# Fitting a nanobody to phosphoglycerate mutase

The surface this nanobody covers is mostly loops, bordered by helices, with charged side chains set among small hydrophobic patches. It belongs to a phosphoglycerate mutase from Alphaproteobacteria.

Target sequence: MAATIHLVRHGAHVEAGRVLTGRGSPLGLAPVGREQAAWAARRLTDVVRVETSPQRRTMETAAVIAEHFGLRQPFVADALDELDFGDWTGRAIADLADDPQWARWNEQRAVGQTPGGERMADAVARAVTHLEGLAQADWPGAIVCVSHADIIRGVVANYLGLSLDRVLAFDVDPGSITSLVVGDWGGHLLALNVHAG

Starting nanobody: QVQLVESGGGLVQAGDSLRLSCAASGRTFYLFSMGWFRQAPGKERERVASISTITGETDYADSVKGRFTISRDNAKRTLYLQMNTLKPEDTAVYYCAALKEYGWDYWGQGTQVTVSS

Backbone model:
């Protein structure tokens, strides 16, 4: 069996660009982020299930999409959660720019360590395993999974055989749609980073 | 890609004002923040001011608070730095920069500001 899966990055939130929010922010979407979610909902077709990371920003994005398709509340999936950044969580991006460990992390994500958090490879493994589990069922339409940029980048890298050191070589913008077909044989990238422009 | 081009630098006297501009082109819609940095000869580059493209919230280095104002004109895709009460210590090459996600990845070529005493 195979499933069509649309990975949606949550819309922009109020702390975007100021702090590394990770799993540490209770804040939801900024007004522009809600517009991004609405655009994604209108762009998607044939959606029969919406899943979301447990973060408020992803749950709010997922709710906009689920409402658009007349679906029940989105299913919360911990496997789609943001990377645990450990001790970097909540730090100002400006301060992290001076941290050599942060620089090495962004250059060498295949083996890099977050301070007390997840390795990127482990976060990708949990997301991929979840998507492959969804592909075991026969869905009458597409599944939307609302998640985070690094999770989506890692999933794409997994199915394309790209090193995790290279996940910042392509964009995954707020509210964007990245589409896959996932089956017993692996996965196939249909589209990457589709957004309003 | 995002391209940033600074203008408005020059030679001025202490106490004068100067306004820098930064024209942004390309895919600017997804930038989270923009800012001004400066680098004096023999010194490390430092952040002078930044503004969130999401909320409009601004932040300033202590050395320029109350004298410099960052602003943005979304329609013109232009970032400004109004520099009042200039001091010789403000002499530097000023760079416009943009933050997409995890760091300041886009930089202009810089514009020289020289403040004579």
């Amino acid at each position: 069996m195979a499933a069509t899966i649309h990975l949606v990055r949550h819309g922009a939130h109020v702390e975007a660009g100021r702090v590394l929010t990770g799993r540490g922010s209770p804040l939801g979407l900024a007004p522009v982020g809600r517009e991004q979610a609405a655009w994604a909902a209108r762009r998607l077709t044939d959606v029969v299930r919406v899943e979301t990371s447990p973060q408020r920003r992803t749950m709010e994005t997922a709710a906009v999409i689920a409402e658009h398709f007349g679906l029940r509340q989105p299913f919360v999936a911990d496997a789609l959660d943001e990377l645990d950044f450990g001790d970097w969580t909540g730090r100002a991006i400006a301060d992290l720019a001076d941290d050599p460990q942060w620089a090495r992390w962004n250059e060498q994500r295949a083996v890099g360590q977050t301070p007390g958090g997840e390795r990127m490879a482990d976060a990708v493994a949990r997301a991929v395993t979840h998507l492959e589990g969804l592909a075991q069922a026969d869905w009458p339409g597409a599944i939307v999974c609302v998640s985070h940029a690094d999770i989506i980048r890692g999933v794409v890298a997994n199915y394309l055989g790209l090193s995790l050191d290279r996940v910042l070589a392509f964009d995954v913008d707020p509210g964007s749609i990245t589409s896959l077909v996932v089956g017993d044989w692996g996965g196939h990238l249909l589209a990457l980073n589709v957004h309003a422009g | 890609q995002v391209q940033l081009v600074e203008s408005g630098g020059g030679l001025v006297q202490a106490g004068d004002s100067l306004r820098l501009s930064c024209a942004a082109s390309g895919r600017t819609f997804y930038l989270f923040s923009m800012g001004w940095f400066r680098q004096a000869p023999g010194k490390e580059r430092e952040r002078v001011a930044s503004i969130s493209t999401i909320t409009g919230e601004t932040d300033y280095a202590d050395s320029v608070k109350g004298r410099f104002t960052i602003s943005r004109d979304n329609a013109k895709r232009t970032l400004y730095l109004q520099m009042n009460t200039l001091k010789p210590e403000d002499t530097a090459v000023y760079y416009c920069a943009a933050l997409k996600e995890y760091g300041w990845d886009y930089w202009g070529q810089g514009t020289q500001v020289t403040v004579s005493s």

Numbering runs sequentially along each chain, without an antibody scheme. All structures and binding outcomes here are predictions, with no measured affinity behind them. Each trial makes replacements in the binder's working design, the best so far.

## CDR2 and the tip of CDR3

Problem: In CDR2, E57 grazes target R18. In CDR3, Y102 lies against target W102, D150 and L168, hydrogen bonding to D150. What does E57Y+Y102F do?

Solution: It is predicted to impair binding, and no reliable pose emerges. Phenylalanine cannot make that hydrogen bond, but the loss of E57's charge could also matter.

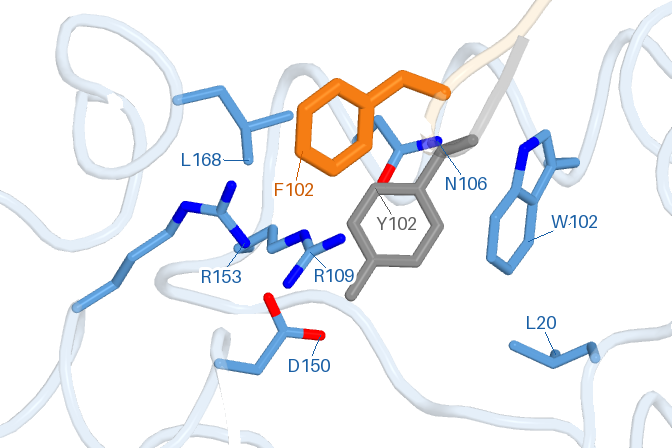
Y102F near target W102, D150 and L168, with the old side chain gray, the new one orange and target residues blue. Only one of the repeated predictions is pictured each time, with dashes for its possible hydrogen bonds; the text follows the consensus of the predictions, so the two can differ.

Problem: CDR3's E101 forms salt bridges with target R9 and R153, while D105 has no lasting contact. How does E101D+D105T fare?

Solution: Predicted binding improves, and this becomes the working design. D101 keeps the salt bridges and T105 stays free. In CDR1, R27 now meets target H195 and F29 meets target Q36. The shorter acid may seat the binder differently, though neither replacement is tested alone.

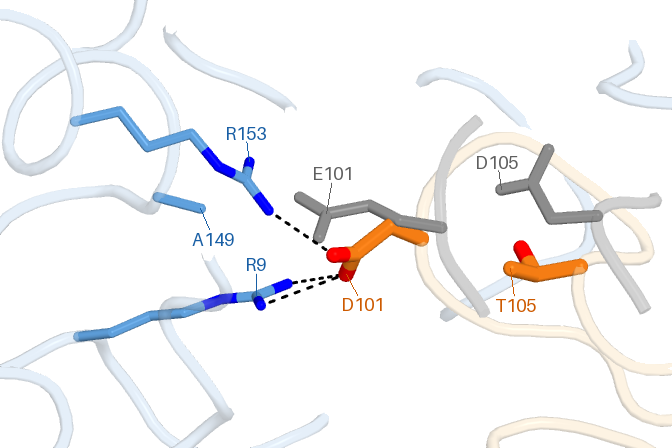
E101D+D105T with target R9 and R153.

Problem: CDR2's I54 rests on target V32, and T55 on target V14. What follows from I54V+T55V?

Solution: The pair is predicted to impair binding severely, leaving no dependable pose. The earlier contacts do not explain why such modest changes cost so much.

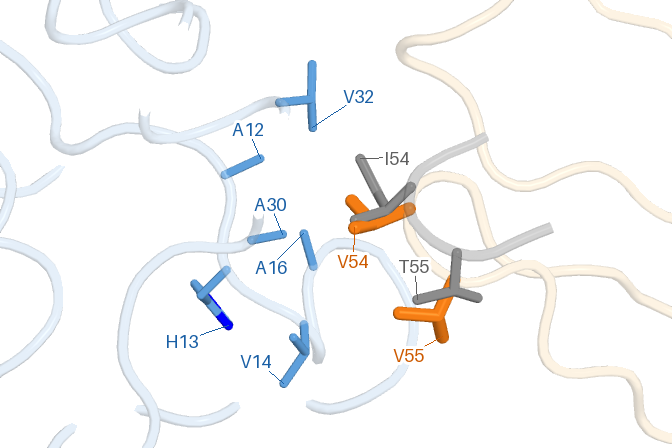
I54V+T55V with target V14 and V32.

## CDR1 and its neighboring loops

Problem: CDR1's Y30 lies against target D173, P174 and H195, hydrogen bonding to H195. I54 touches target V32, and CDR3's L99 touches target G17. What about Y30F+I54V+L99V?

Solution: Modelled binding weakens, and the pose is uncertain. Losing the tyrosine hydroxyl is a plausible cause, but the other replacements cloud the picture.

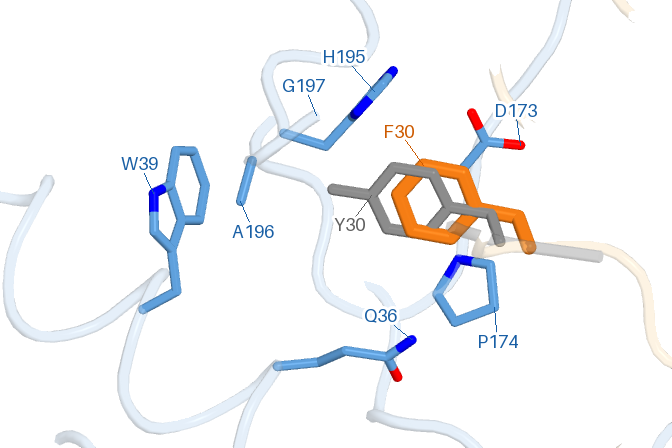
Y30F with target D173, P174 and H195.

Problem: With Y30 on target D173, P174 and H195, I54 on target V32 and T55 on target V14, how does Y30H+I54L+T55G perform?

Solution: A large loss of binding is predicted, without a trustworthy pose. Histidine may not reach as tyrosine does, and glycine leaves no side chain to cover target V14.

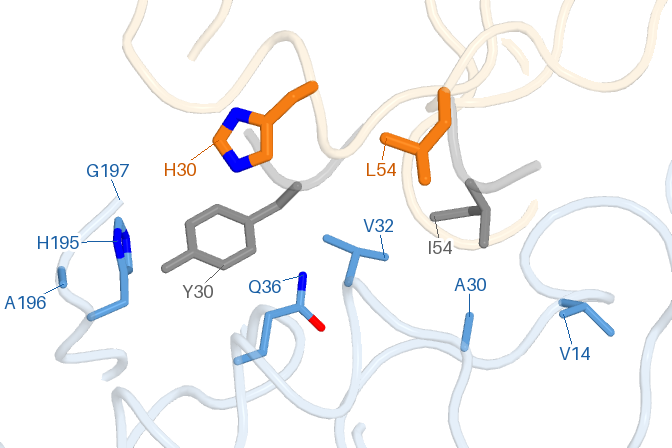
Y30H+I54L, overlaid on the working design's pose, with target V32 and H195.

Problem: In CDR3, K100 forms salt bridges with target D171 and D173, and G103 brushes target I93. What is the effect of K100E+G103D?

Solution: It is predicted to impair binding sharply, and the binder finds no convincing placement. Added negative charge beside the target's aspartates probably turns attraction into repulsion.

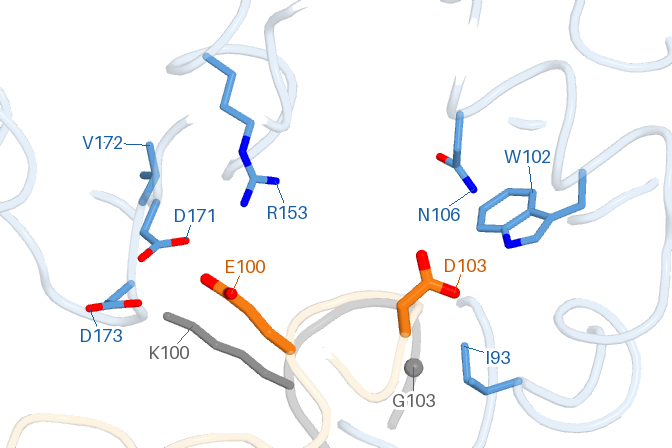
K100E+G103D with target I93, D171 and D173.

Problem: I54 sits on target V32, while E57 currently has no stable partner. Where does I54V+E57I lead?

Solution: Predicted binding declines. V54 only skims target H13, A30 and V32, and I57 finds no partner. These contacts do not settle which replacement is responsible.

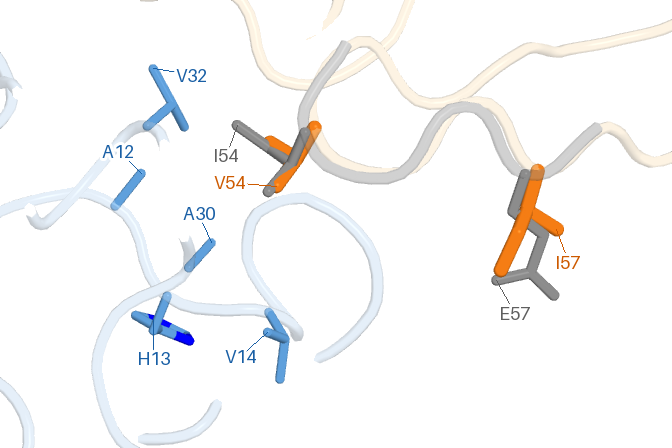
I54V+E57I with target H13, A30 and V32.

Problem: Y30 covers target D173, P174 and H195, and its CDR1 neighbor F32 covers target A16, G17 and P174. What happens with Y30E+F32L?

Solution: Binding is predicted to suffer greatly, with no clear pose. Flat rings probably suit this patch, and glutamate would bring like charge near target D173.

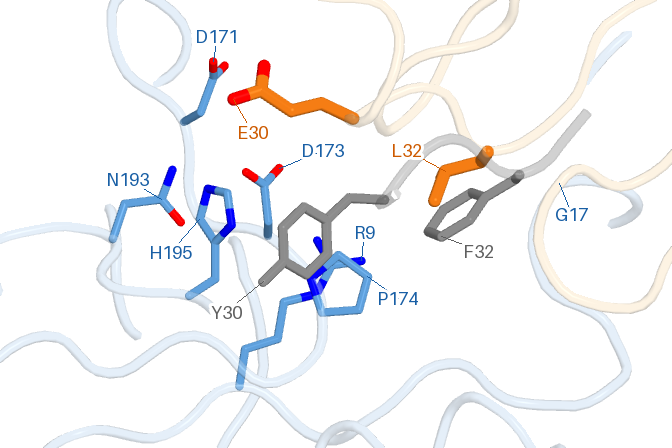
Y30E+F32L with target G17, D173, P174 and H195.

Problem: R27 makes a salt bridge to target D173 and a hydrogen bond to target H195, while T55 touches target V14. How does R27L+T55Q compare?

Solution: The replacements are predicted to impair binding, and the pose is unresolved. Leucine cannot make arginine's polar contacts, but glutamine may equally be a poor match for target V14.

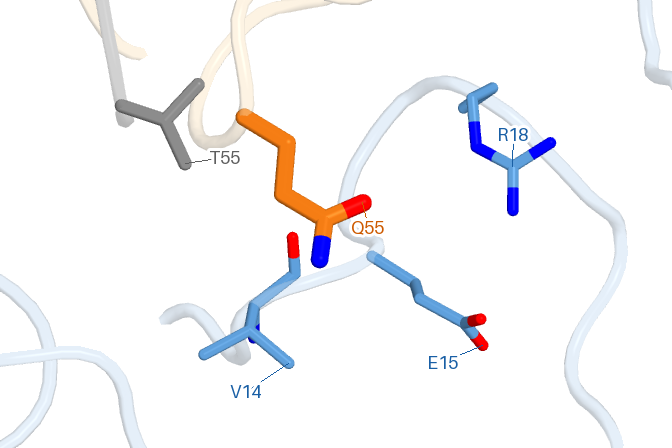
T55Q with target V14, E15 and R18.

## The target's C-terminus and the surface around its tryptophan

Problem: F29 rests on target V32 and Q36, L99 touches target G17, and G103 grazes target I93. What comes of F29R+L99V+G103L?

Solution: Together they are predicted to improve binding, and all enter the working design. R29 hydrogen bonds to the backbone of target G197, V99 only skims target G17, and L103 settles against target W102 and N106.

Elsewhere, S33 gains a hydrogen bond to target G17's backbone and E57 a salt bridge to target R18, while R27 stops packing against target H195. Filling the space beside the tryptophan plausibly helps, though the credit cannot be divided.

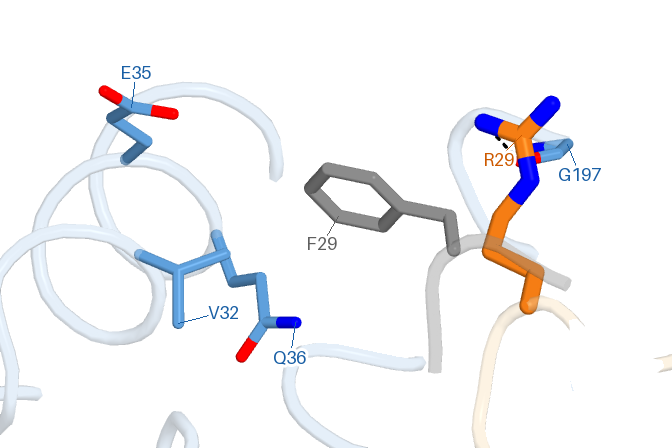
F29R with target V32, Q36 and G197.

Problem: R27 still hydrogen bonds to target H195, and Y102 now lies against target L20, I93 and W102. What does R27Q+Y102M bring?

Solution: Predicted binding is essentially unchanged, so the working design stays. Q27 has no lasting contact, and Y30 loses its hydrogen bond to target H195. M102 nestles against target L20, F85 and W102, suggesting that this site does not require a ring.

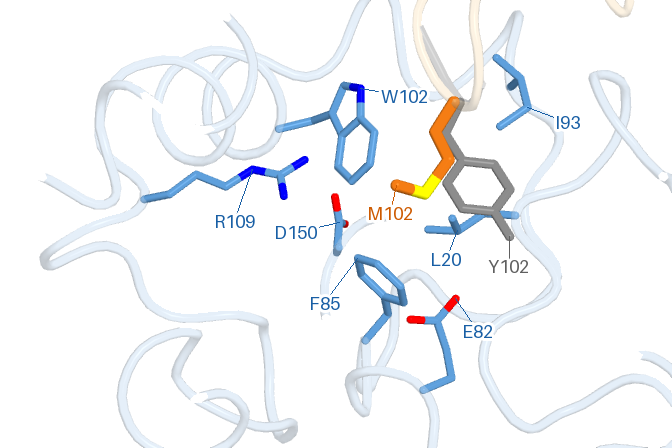
Y102M with target L20, F85 and W102.

## The contacts along CDR1 and CDR2

Problem: In CDR2, S52 brushes target R18, T55 brushes target V14, and E57 forms a salt bridge with R18. What results from S52D+T55F+E57Q?

Solution: The set is predicted to impair binding heavily, and no credible pose remains. Aspartate may be unable to take over the salt bridge, or phenylalanine may crowd target V14.

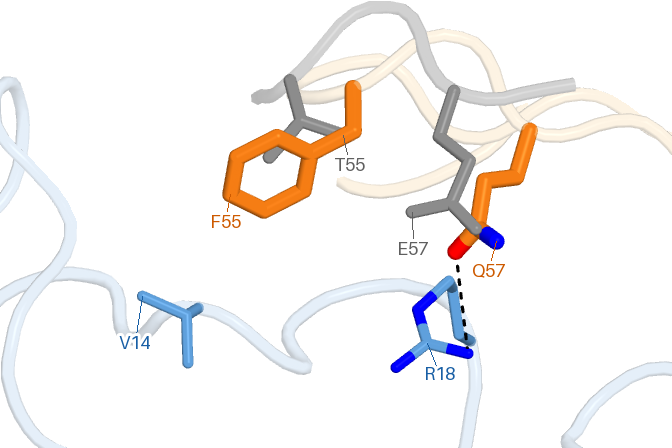
T55F+E57Q with target V14 and R18.

Problem: Y30 holds its place on target D173, P174 and H195, while CDR2's D59 has no regular contact. How does Y30N+D59R turn out?

Solution: Computed binding drops steeply, and the pose shifts. N30 retains only target P174. R59 and framework R47 form salt bridges with target D95 and D98 respectively, and R27 packs against target H195 again. However, R29, F32 and S33 lose their packing on target G197, P174 and G17. The new charge pairs apparently cannot offset a displaced CDR1.

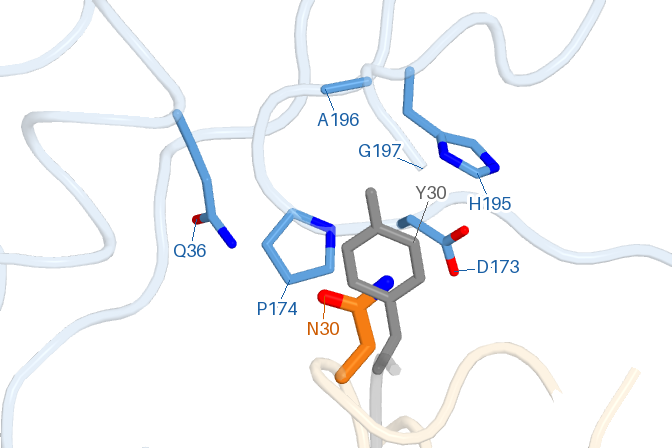
Y30N with target D173, P174 and H195.

Problem: F32 spans target A16, G17 and P174, and I54 meets target V32. What does F32P+I54F change?

Solution: It is predicted to impair binding greatly. P32 keeps target A16 and G17 but loses P174, while F54 touches target A12, A16 and V32. Proline's shorter reach, its backbone constraint or the bulk of F54 could be responsible.

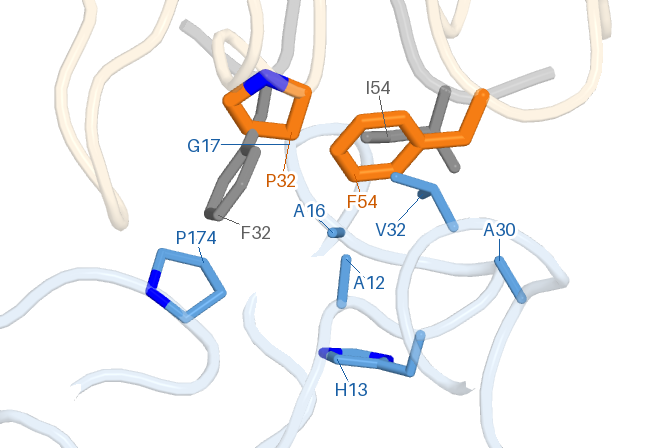
F32P+I54F with target A16, G17, V32 and P174.

## The target's hydrophobic patches

Problem: T55 lightly touches target V14, and Y102 lies against target L20, I93 and W102. What is the outcome of T55V+Y102E?

Solution: This pair is predicted to improve binding and joins the working design. V55 sits more firmly on target V14, plausibly because a methyl group replaces a hydroxyl. E102 keeps tyrosine's neighbors, so the contacts reveal no benefit from its charge. T55V fared badly alongside I54V earlier, which suggests that context matters.

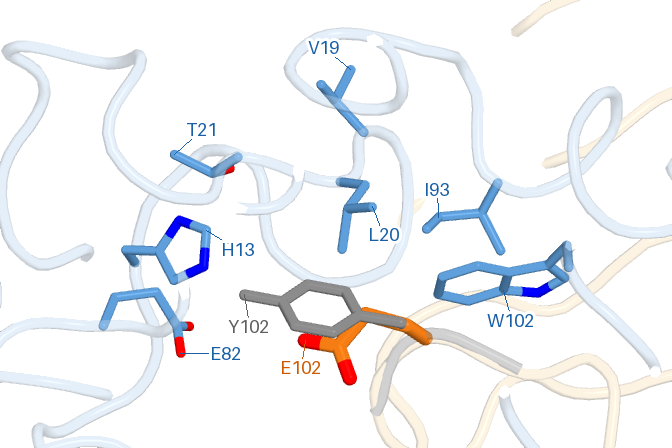
Y102E with target L20, I93 and W102.

Problem: CDR1's S33 hydrogen bonds to the backbone of target G17, and I54 rests on target V32. What about S33A+I54V?

Solution: Modelled binding stays about level, and the replacements are not kept. A33 touches target G17 without the hydrogen bond, while V54 skims target A12, H13, A16, A30 and V32. Neither the bond nor isoleucine's closer fit seems essential here.

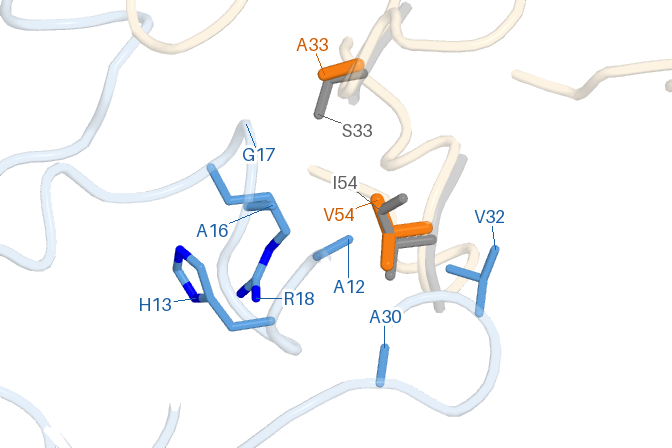
S33A+I54V with target G17, A30 and V32.

## What this surface wants

The best design carries F29R+T55V+L99V+E101D+Y102E+G103L+D105T. It is predicted to bind far better than the start, with moderate confidence in the interface.

Final nanobody: QVQLVESGGGLVQAGDSLRLSCAASGRTRYLFSMGWFRQAPGKERERVASISTIVGETDYADSVKGRFTISRDNAKRTLYLQMNTLKPEDTAVYYCAAVKDELWTYWGQGTQVTVSS

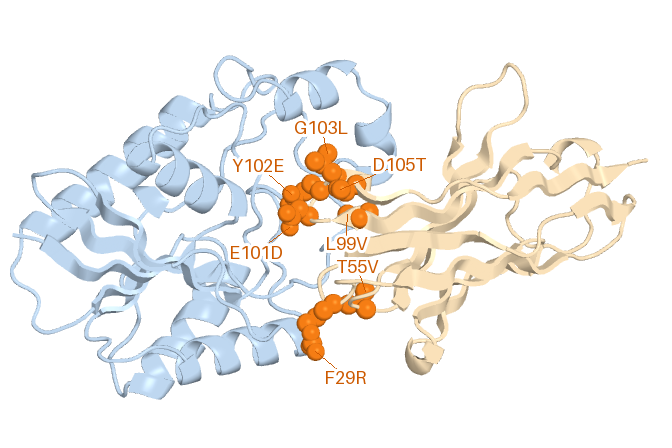
The final complex, target pale blue and binder pale orange, with side chains that differ from the start as orange spheres.

Because replacements come in groups, advice on individual positions is inferred. In CDR1, the predictions favor tyrosine at 30 against target D173, P174 and H195, and phenylalanine at 32 over target A16, G17 and P174. Arginine at 29 reaches the target's C-terminus.

In CDR2, they favor compact, branched hydrophobic residues at 54 and 55 against target V32 and V14, with glutamate at 57 beside target R18.

In CDR3, they favor a positive charge at 100 near target D173, a short acid at 101 for target R9 and R153, and leucine at 103 against target W102. Position 102 accommodates tyrosine, methionine or glutamate.

The predictions argue against removing CDR1's aromatic rings at 30 and 32, placing acids beside target D171 and D173, or adding bulk at 54 and 55.